# Design review: a minibinder against peptide deformylase

The starting design is a 72-residue minibinder that lays two helices and an N-terminal loop against peptide deformylase from a candidate bacterial phylum. All structures and outcomes here are computed predictions, untested by experiment.

Target sequence: MIYLHMTKGMKILTIEDPKEEKILREKSTSVQEKELKNKEFQQFLDDLLQTAIESEEPAGGLASPQVGILKRVFYILNYDTDKWELFINPIVEPVGFKKKAIAEACLSIPNREGKVERNYRVKVKYIDRYGNRKTKKYEDLNAISIQHENDHLEGILFTDKILEE

Starting design: QNLVDYSIMNKEELKAAIAKAKAKIAKLKKRAKEVAKNETDPDDKRMKLKIIKAQLDIWKEQLKLAIEEYNK

On binder helix 2, Met47, Ile51, Ala54 and Ile58 cover a largely nonpolar target surface that includes Ile53, Pro58, Leu77, Tyr79 and Ile102. Helix 1 presents Lys20, Lys24 and Lys27 to target Glu54, Ser55 and Glu56, while binder Leu3 rests against target Leu49. Each step mutates the running best, initially this design.

## 1. R31H

With R31H, the binder is predicted to perform like the running best. On helix 1, arginine grazes target Glu57 and Pro58, whereas histidine sits against the proline. The closer contact brings no evident benefit, and Arg31 stays.

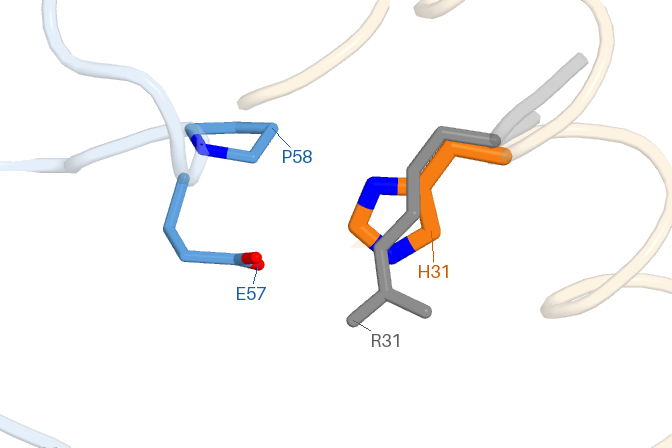
R31H beside target Glu57 and Pro58, with the old side chain gray, the new one orange and target residues blue. Each close-up shows one of several predicted models, with close polar atoms joined by dashes; some don't hold up in repeat predictions, and the text doesn't count them.

## 2. V4I

The predicted effect of V4I is neutral for binding. This loop valine has no stable target contact, and the larger isoleucine only brushes target Glu54. Binder Gln55 loses its contacts with target Ala52 and Ile53. Val4 stays.

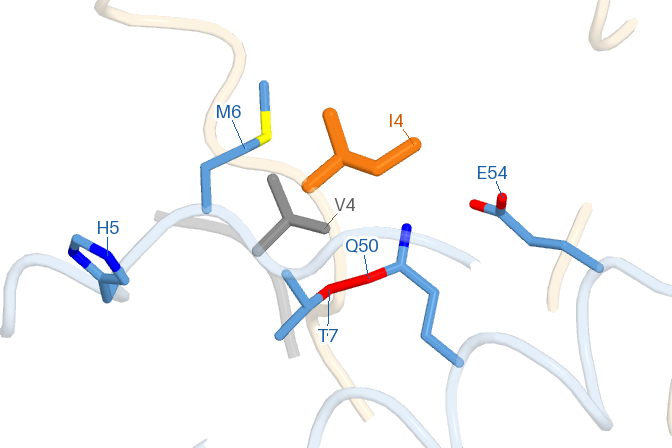
V4I near target His5, Gln50 and Glu54.

## 3. I8N+W59H

When I8N+W59H is introduced, modelled binding holds steady. Loop position 8 loses a faint contact with target His5. On helix 2, tryptophan's packing against target Glu54 gives way to histidine's light touch on target Ile53. Neither mutation is kept.

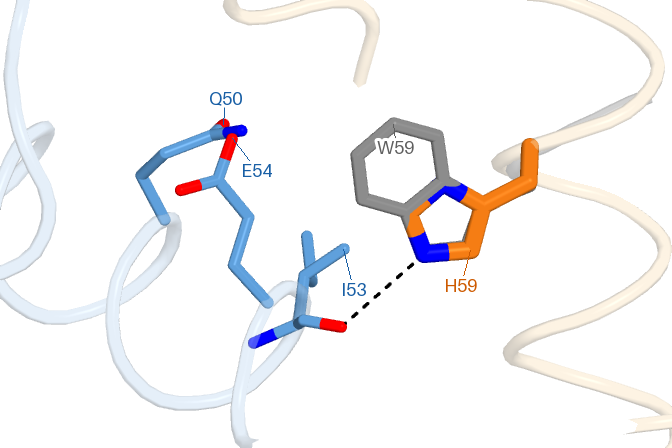
W59H near target Gln50, Ile53 and Glu54.

## 4. W59H

After W59H alone, predicted affinity is about the same. The smaller, polar ring hydrogen-bonds to the backbone of target Ile53, which may offset the lost packing against target Glu54. Trp59 remains.

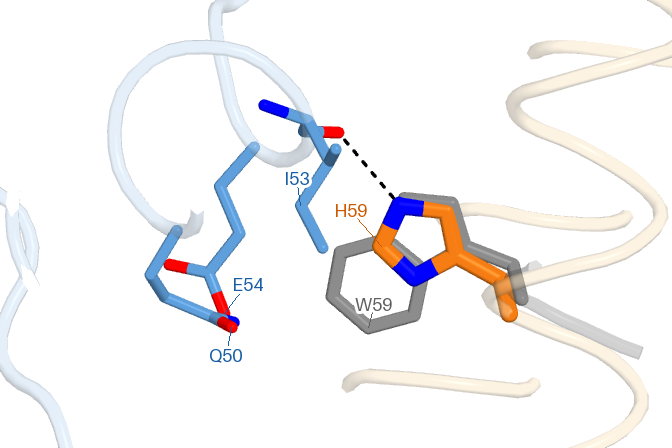
W59H alone, with target Gln50, Ile53 and Glu54.

## 5. I8Y

The I8Y variant is expected to match the running best. Isoleucine only skims target His5, and tyrosine finds no lasting partner despite its size. Together with step 3, this suggests position 8 contributes little. Ile8 stays.

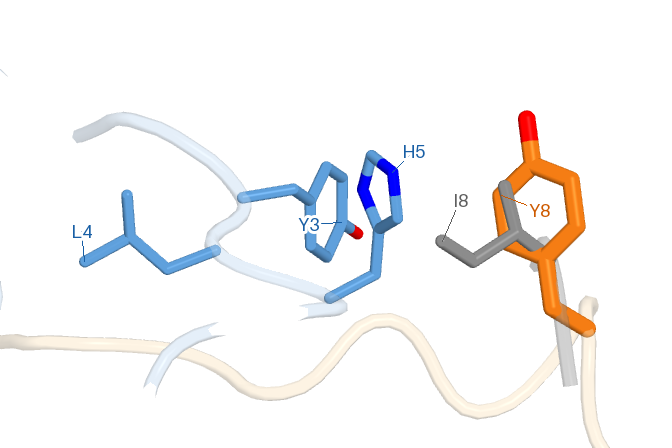
I8Y beside target Tyr3, Leu4 and His5.

## 6. L3I+R46K

L3I+R46K has a neutral computed effect on binding. Binder Ile3 preserves the backbone hydrogen bond to target Thr7 and extends its packing from target Leu49 to Thr7, Asp46 and Gln50. On helix 2, lysine loses arginine's salt bridge to target Asp140, and binder Asp43 loses its bridge to target Lys100. Gains and losses may cancel; neither mutation is kept.

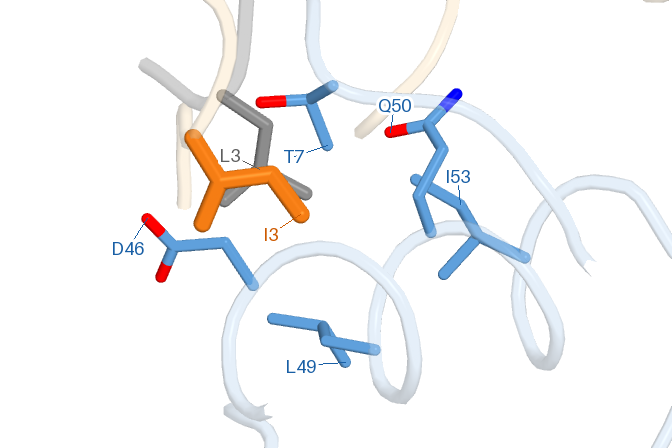
L3I among target Thr7, Asp46, Leu49 and Gln50.

## 7. K27R

When K27R enters helix 1, predicted binding is essentially unchanged. Both side chains form a salt bridge with target Glu56, so either positive group appears to serve. Lys27 stays.

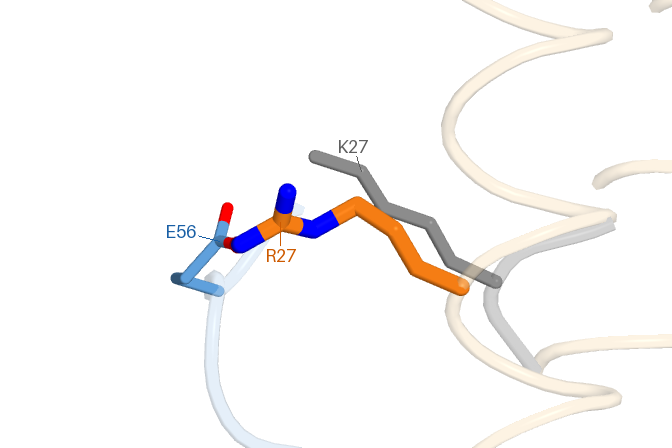
K27R beside target Glu56.

## 8. Q62R

After Q62R, predicted affinity is far higher. Glutamine on helix 2 scarcely reaches target Gln50, while arginine hydrogen-bonds to it and forms a salt bridge with target Glu54. Its length and charged, hydrogen-donating tip probably let it engage both of these residues, a turn apart on the target helix. Elsewhere, binder Leu3, Asp41 and Asp44 gain contacts with target Thr7, Lys115 and Ala103, respectively. Q62R is carried forward.

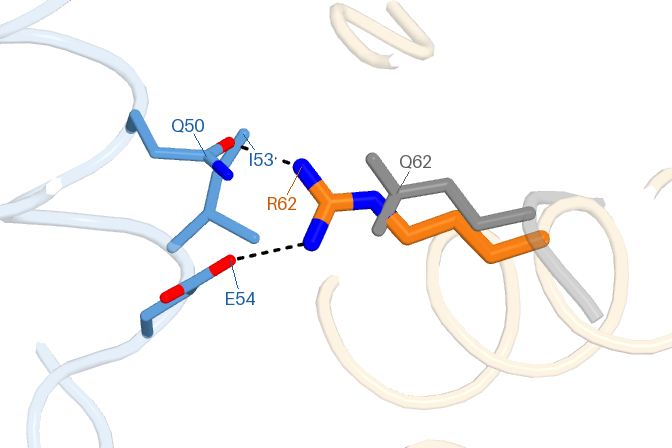
Q62R with target Gln50, Ile53 and Glu54.

## 9. M9F

With M9F, the modelled binder performs like the new running best. Neither side chain at this loop position holds a target contact, so the aromatic ring seems to have nothing to cover. Met9 stays.

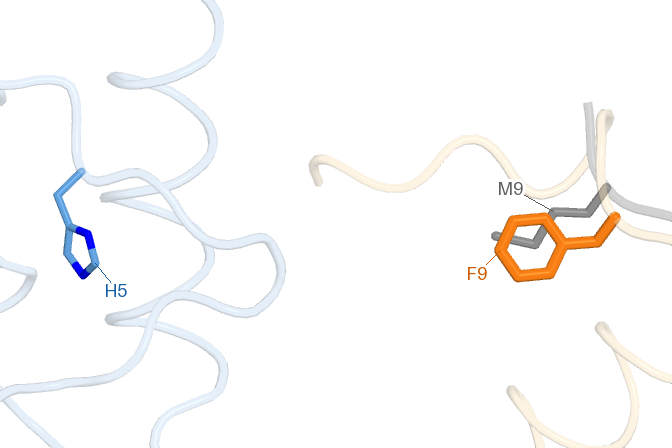
M9F near target His5.

## 10. K24R

The expected effect of K24R on binding is neutral. On helix 1, arginine retains the hydrogen bond to the backbone of target Ser55 and adds a salt bridge to target Glu56. Losses elsewhere, including binder Leu28's packing against target Pro58, may offset this. Lys24 remains.

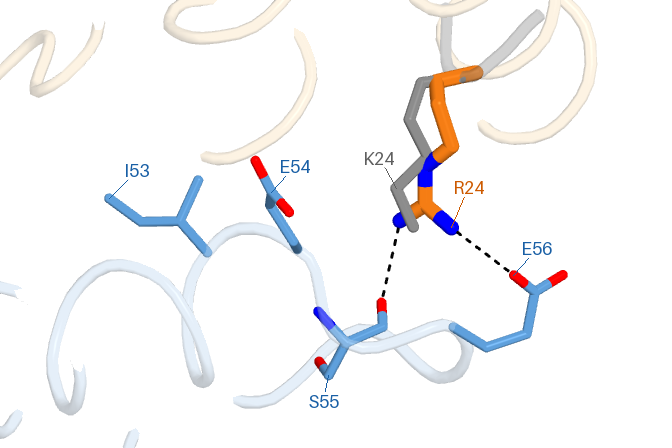
K24R beside target Glu54, Ser55 and Glu56.

## 11. D5L+K50R

When D5L+K50R is introduced, predicted binding declines. Loop position 5 remains marginal, with leucine grazing target Leu4 as well as His5. On helix 2, arginine keeps lysine's packing against target Tyr79 and the hydrogen bond to its backbone, but loses the salt bridge to target Asp82. Binder Asp44's bridge to target Lys115 also goes. Either mutation could be responsible, and both are dropped.

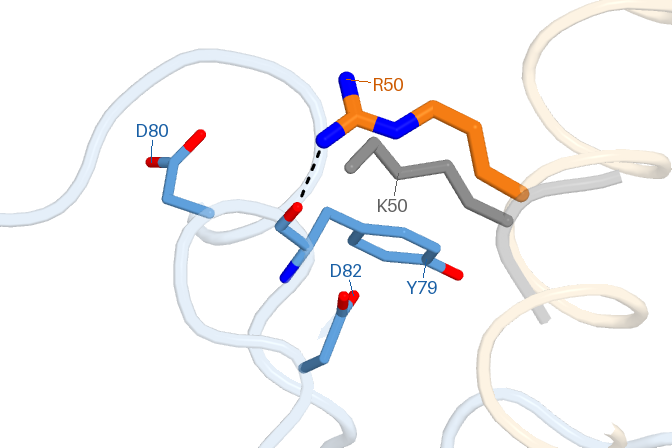
K50R with target Tyr79, Asp80 and Asp82.

## 12. D44T+K50I

After D44T+K50I, both on helix 2, computed affinity is higher. Aspartate's hydrogen bond to the backbone of target Ala103 and salt bridge to target Lys115 give way to threonine's faint contacts with target Ile102 and Ala103. Binder Ile50 keeps only the packing against target Tyr79, while binder Asp43 gains contact with target Ile102.

These mostly lost contacts do not explain the gain. A nonpolar side chain may suit the tyrosine ring and cost less to remove from water, but neither mutation is tested alone. Both are carried forward.

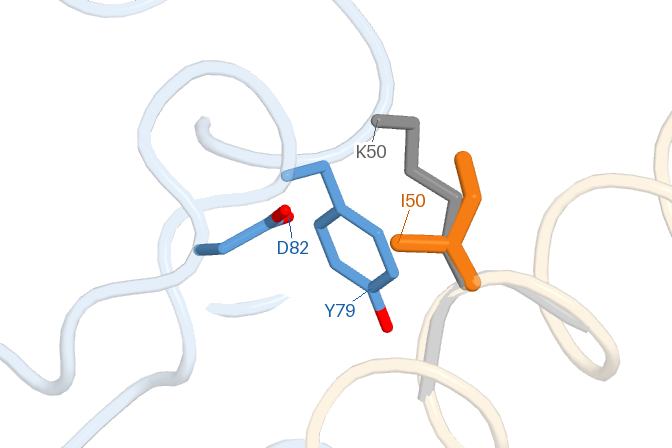
K50I beside target Tyr79 and Asp82.

## 13. Q1E+L3F

The Q1E+L3F variant is predicted to underperform the running best. Binder Gln1 lies against target Trp84 and hydrogen-bonds to its backbone, whereas glutamate merely brushes target Leu49. Phenylalanine, like leucine, meets target Asp46, Leu49 and Gln50. Farther away, binder Met47 loses contact with target Ile102 and Leu141. The lost terminal anchor or the bulkier ring could be responsible; neither mutation is kept.

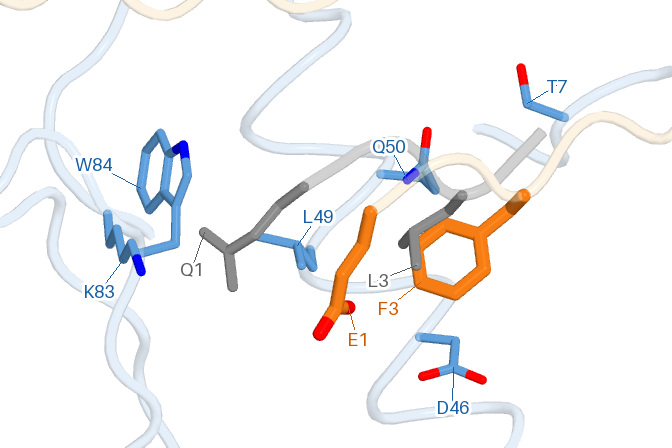
Q1E+L3F near target Asp46, Leu49, Gln50 and Trp84.

## 14. L28F

L28F is modelled as neutral for binding. Both side chains reach from helix 1 to target Pro58, so the larger ring finds no new partner. Hydrogen bonds to the nearby target backbone rearrange without evident benefit. Leu28 stays.

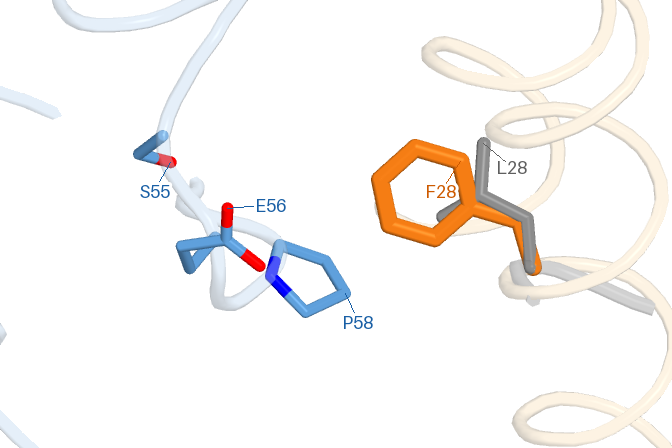
L28F beside target Ser55, Glu56 and Pro58.

## 15. R62V

When R62V is introduced, predicted binding declines sharply. Short, nonpolar valine replaces neither the hydrogen bond to target Gln50 nor the salt bridge to target Glu54. Binder Leu3 also loses its packing against target Asp46, Leu49 and Gln50, suggesting that arginine helps seat the N-terminal loop. Arg62 stays.

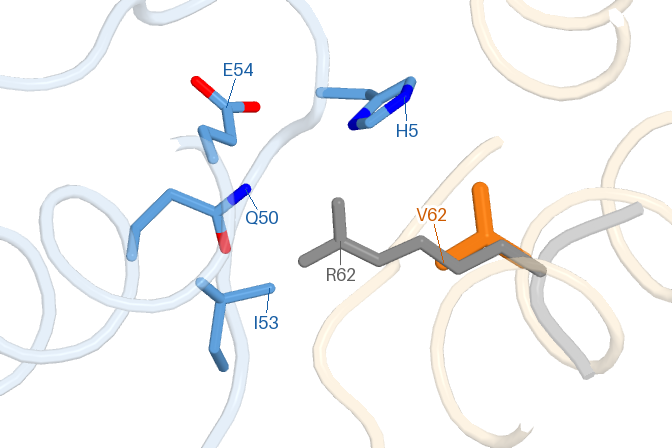
R62V with target Gln50, Ile53 and Glu54.

## 16. Q55H

After Q55H, expected affinity is higher. On helix 2, glutamine contacts target Pro58 and hydrogen-bonds to the backbone of target Ala52. Histidine keeps the proline contact, bonds instead to the backbone of target Ala59 and adds packing against target Ile53, as does binder Trp59. A flat ring with polar nitrogens plausibly suits this mix of nonpolar side chains and exposed backbone. Q55H is carried forward.

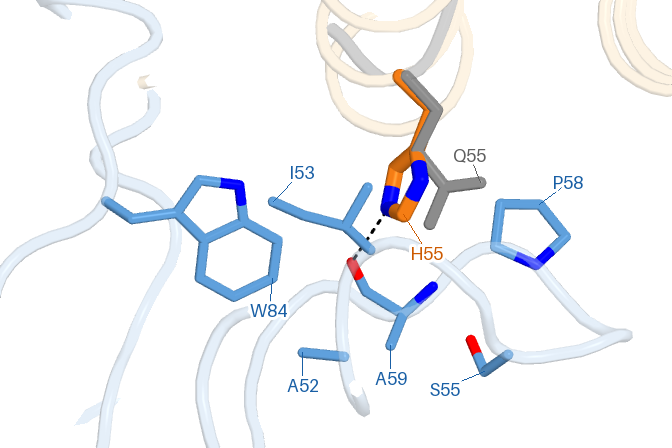
Q55H among target Ala52, Ile53, Pro58 and Ala59.

## 17. V4K

With V4K, the binder is predicted to perform like the running best. Lysine trades valine's faint contacts with target His5 and Gln50 for a salt bridge to target Glu54. That carboxylate already pairs with binder Lys20 and Arg62, so more charge may be redundant. Val4 remains.

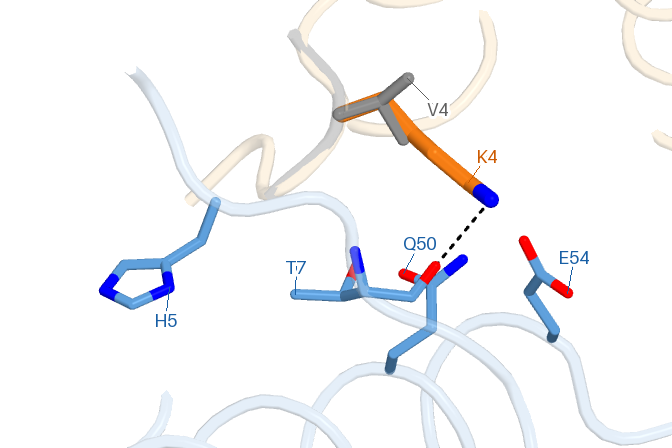
V4K near target His5, Gln50 and Glu54.

## 18. D43E

The computed effect of D43E is neutral for binding. Either acid on helix 2 forms a salt bridge with target Lys100 and contacts target Ile102. The longer glutamate also approaches the like-charged target Asp140, without evident cost. Asp43 stays.

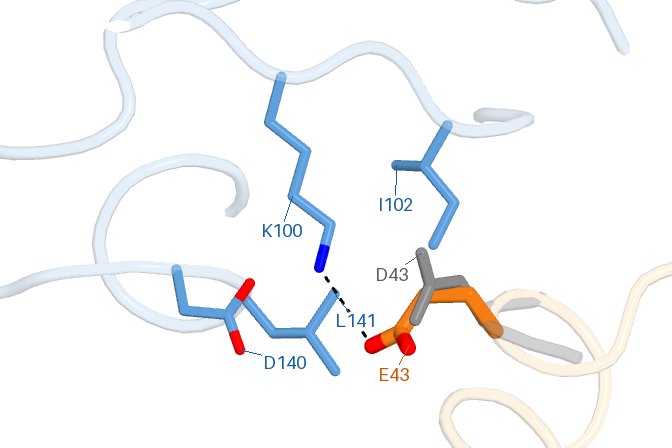
D43E with target Lys100, Ile102 and Asp140.

## The best design and what the target wants

The overall best carries D44T+K50I+Q55H+Q62R and is predicted to bind far better than the start, with a confidently modelled interface.

Final design: QNLVDYSIMNKEELKAAIAKAKAKIAKLKKRAKEVAKNETDPDTKRMKLIIIKAHLDIWKERLKLAIEEYNK

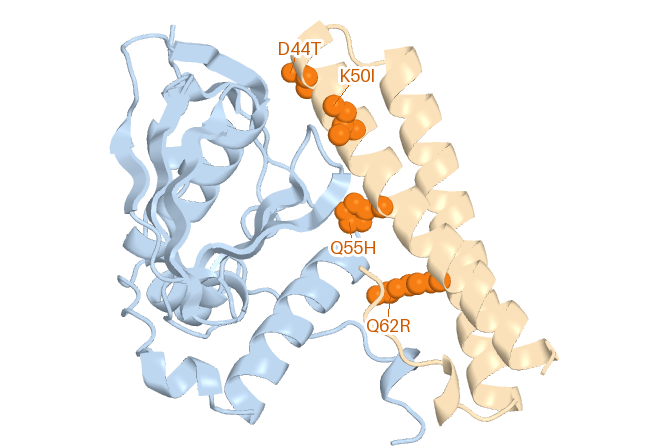
The final complex, with the target pale blue, the binder pale orange and the side chains changed by D44T+K50I+Q55H+Q62R as orange spheres.

The predictions most strongly favor arginine at binder position 62, reaching target Gln50 and Glu54. They also favor histidine at 55, against target Ile53 and Pro58, and binder Thr44 with Ile50 as a pair.

Binder Met47, Ile51, Ala54 and Ile58 supply the nonpolar core of the modelled interface, though no step varies them. Positive side chains at binder positions 20, 24 and 27 complement the target's acidic stretch from Glu54 to Glu56, with lysine and arginine serving about equally at 24 and 27.

The predictions argue against a short nonpolar residue such as valine at 62, and against the pairs D5L+K50R and Q1E+L3F. They show no reward for extra bulk at binder positions 4, 8, 9 or 28, or for further salt bridges to target Glu54 and Glu56 from positions 4 and 24.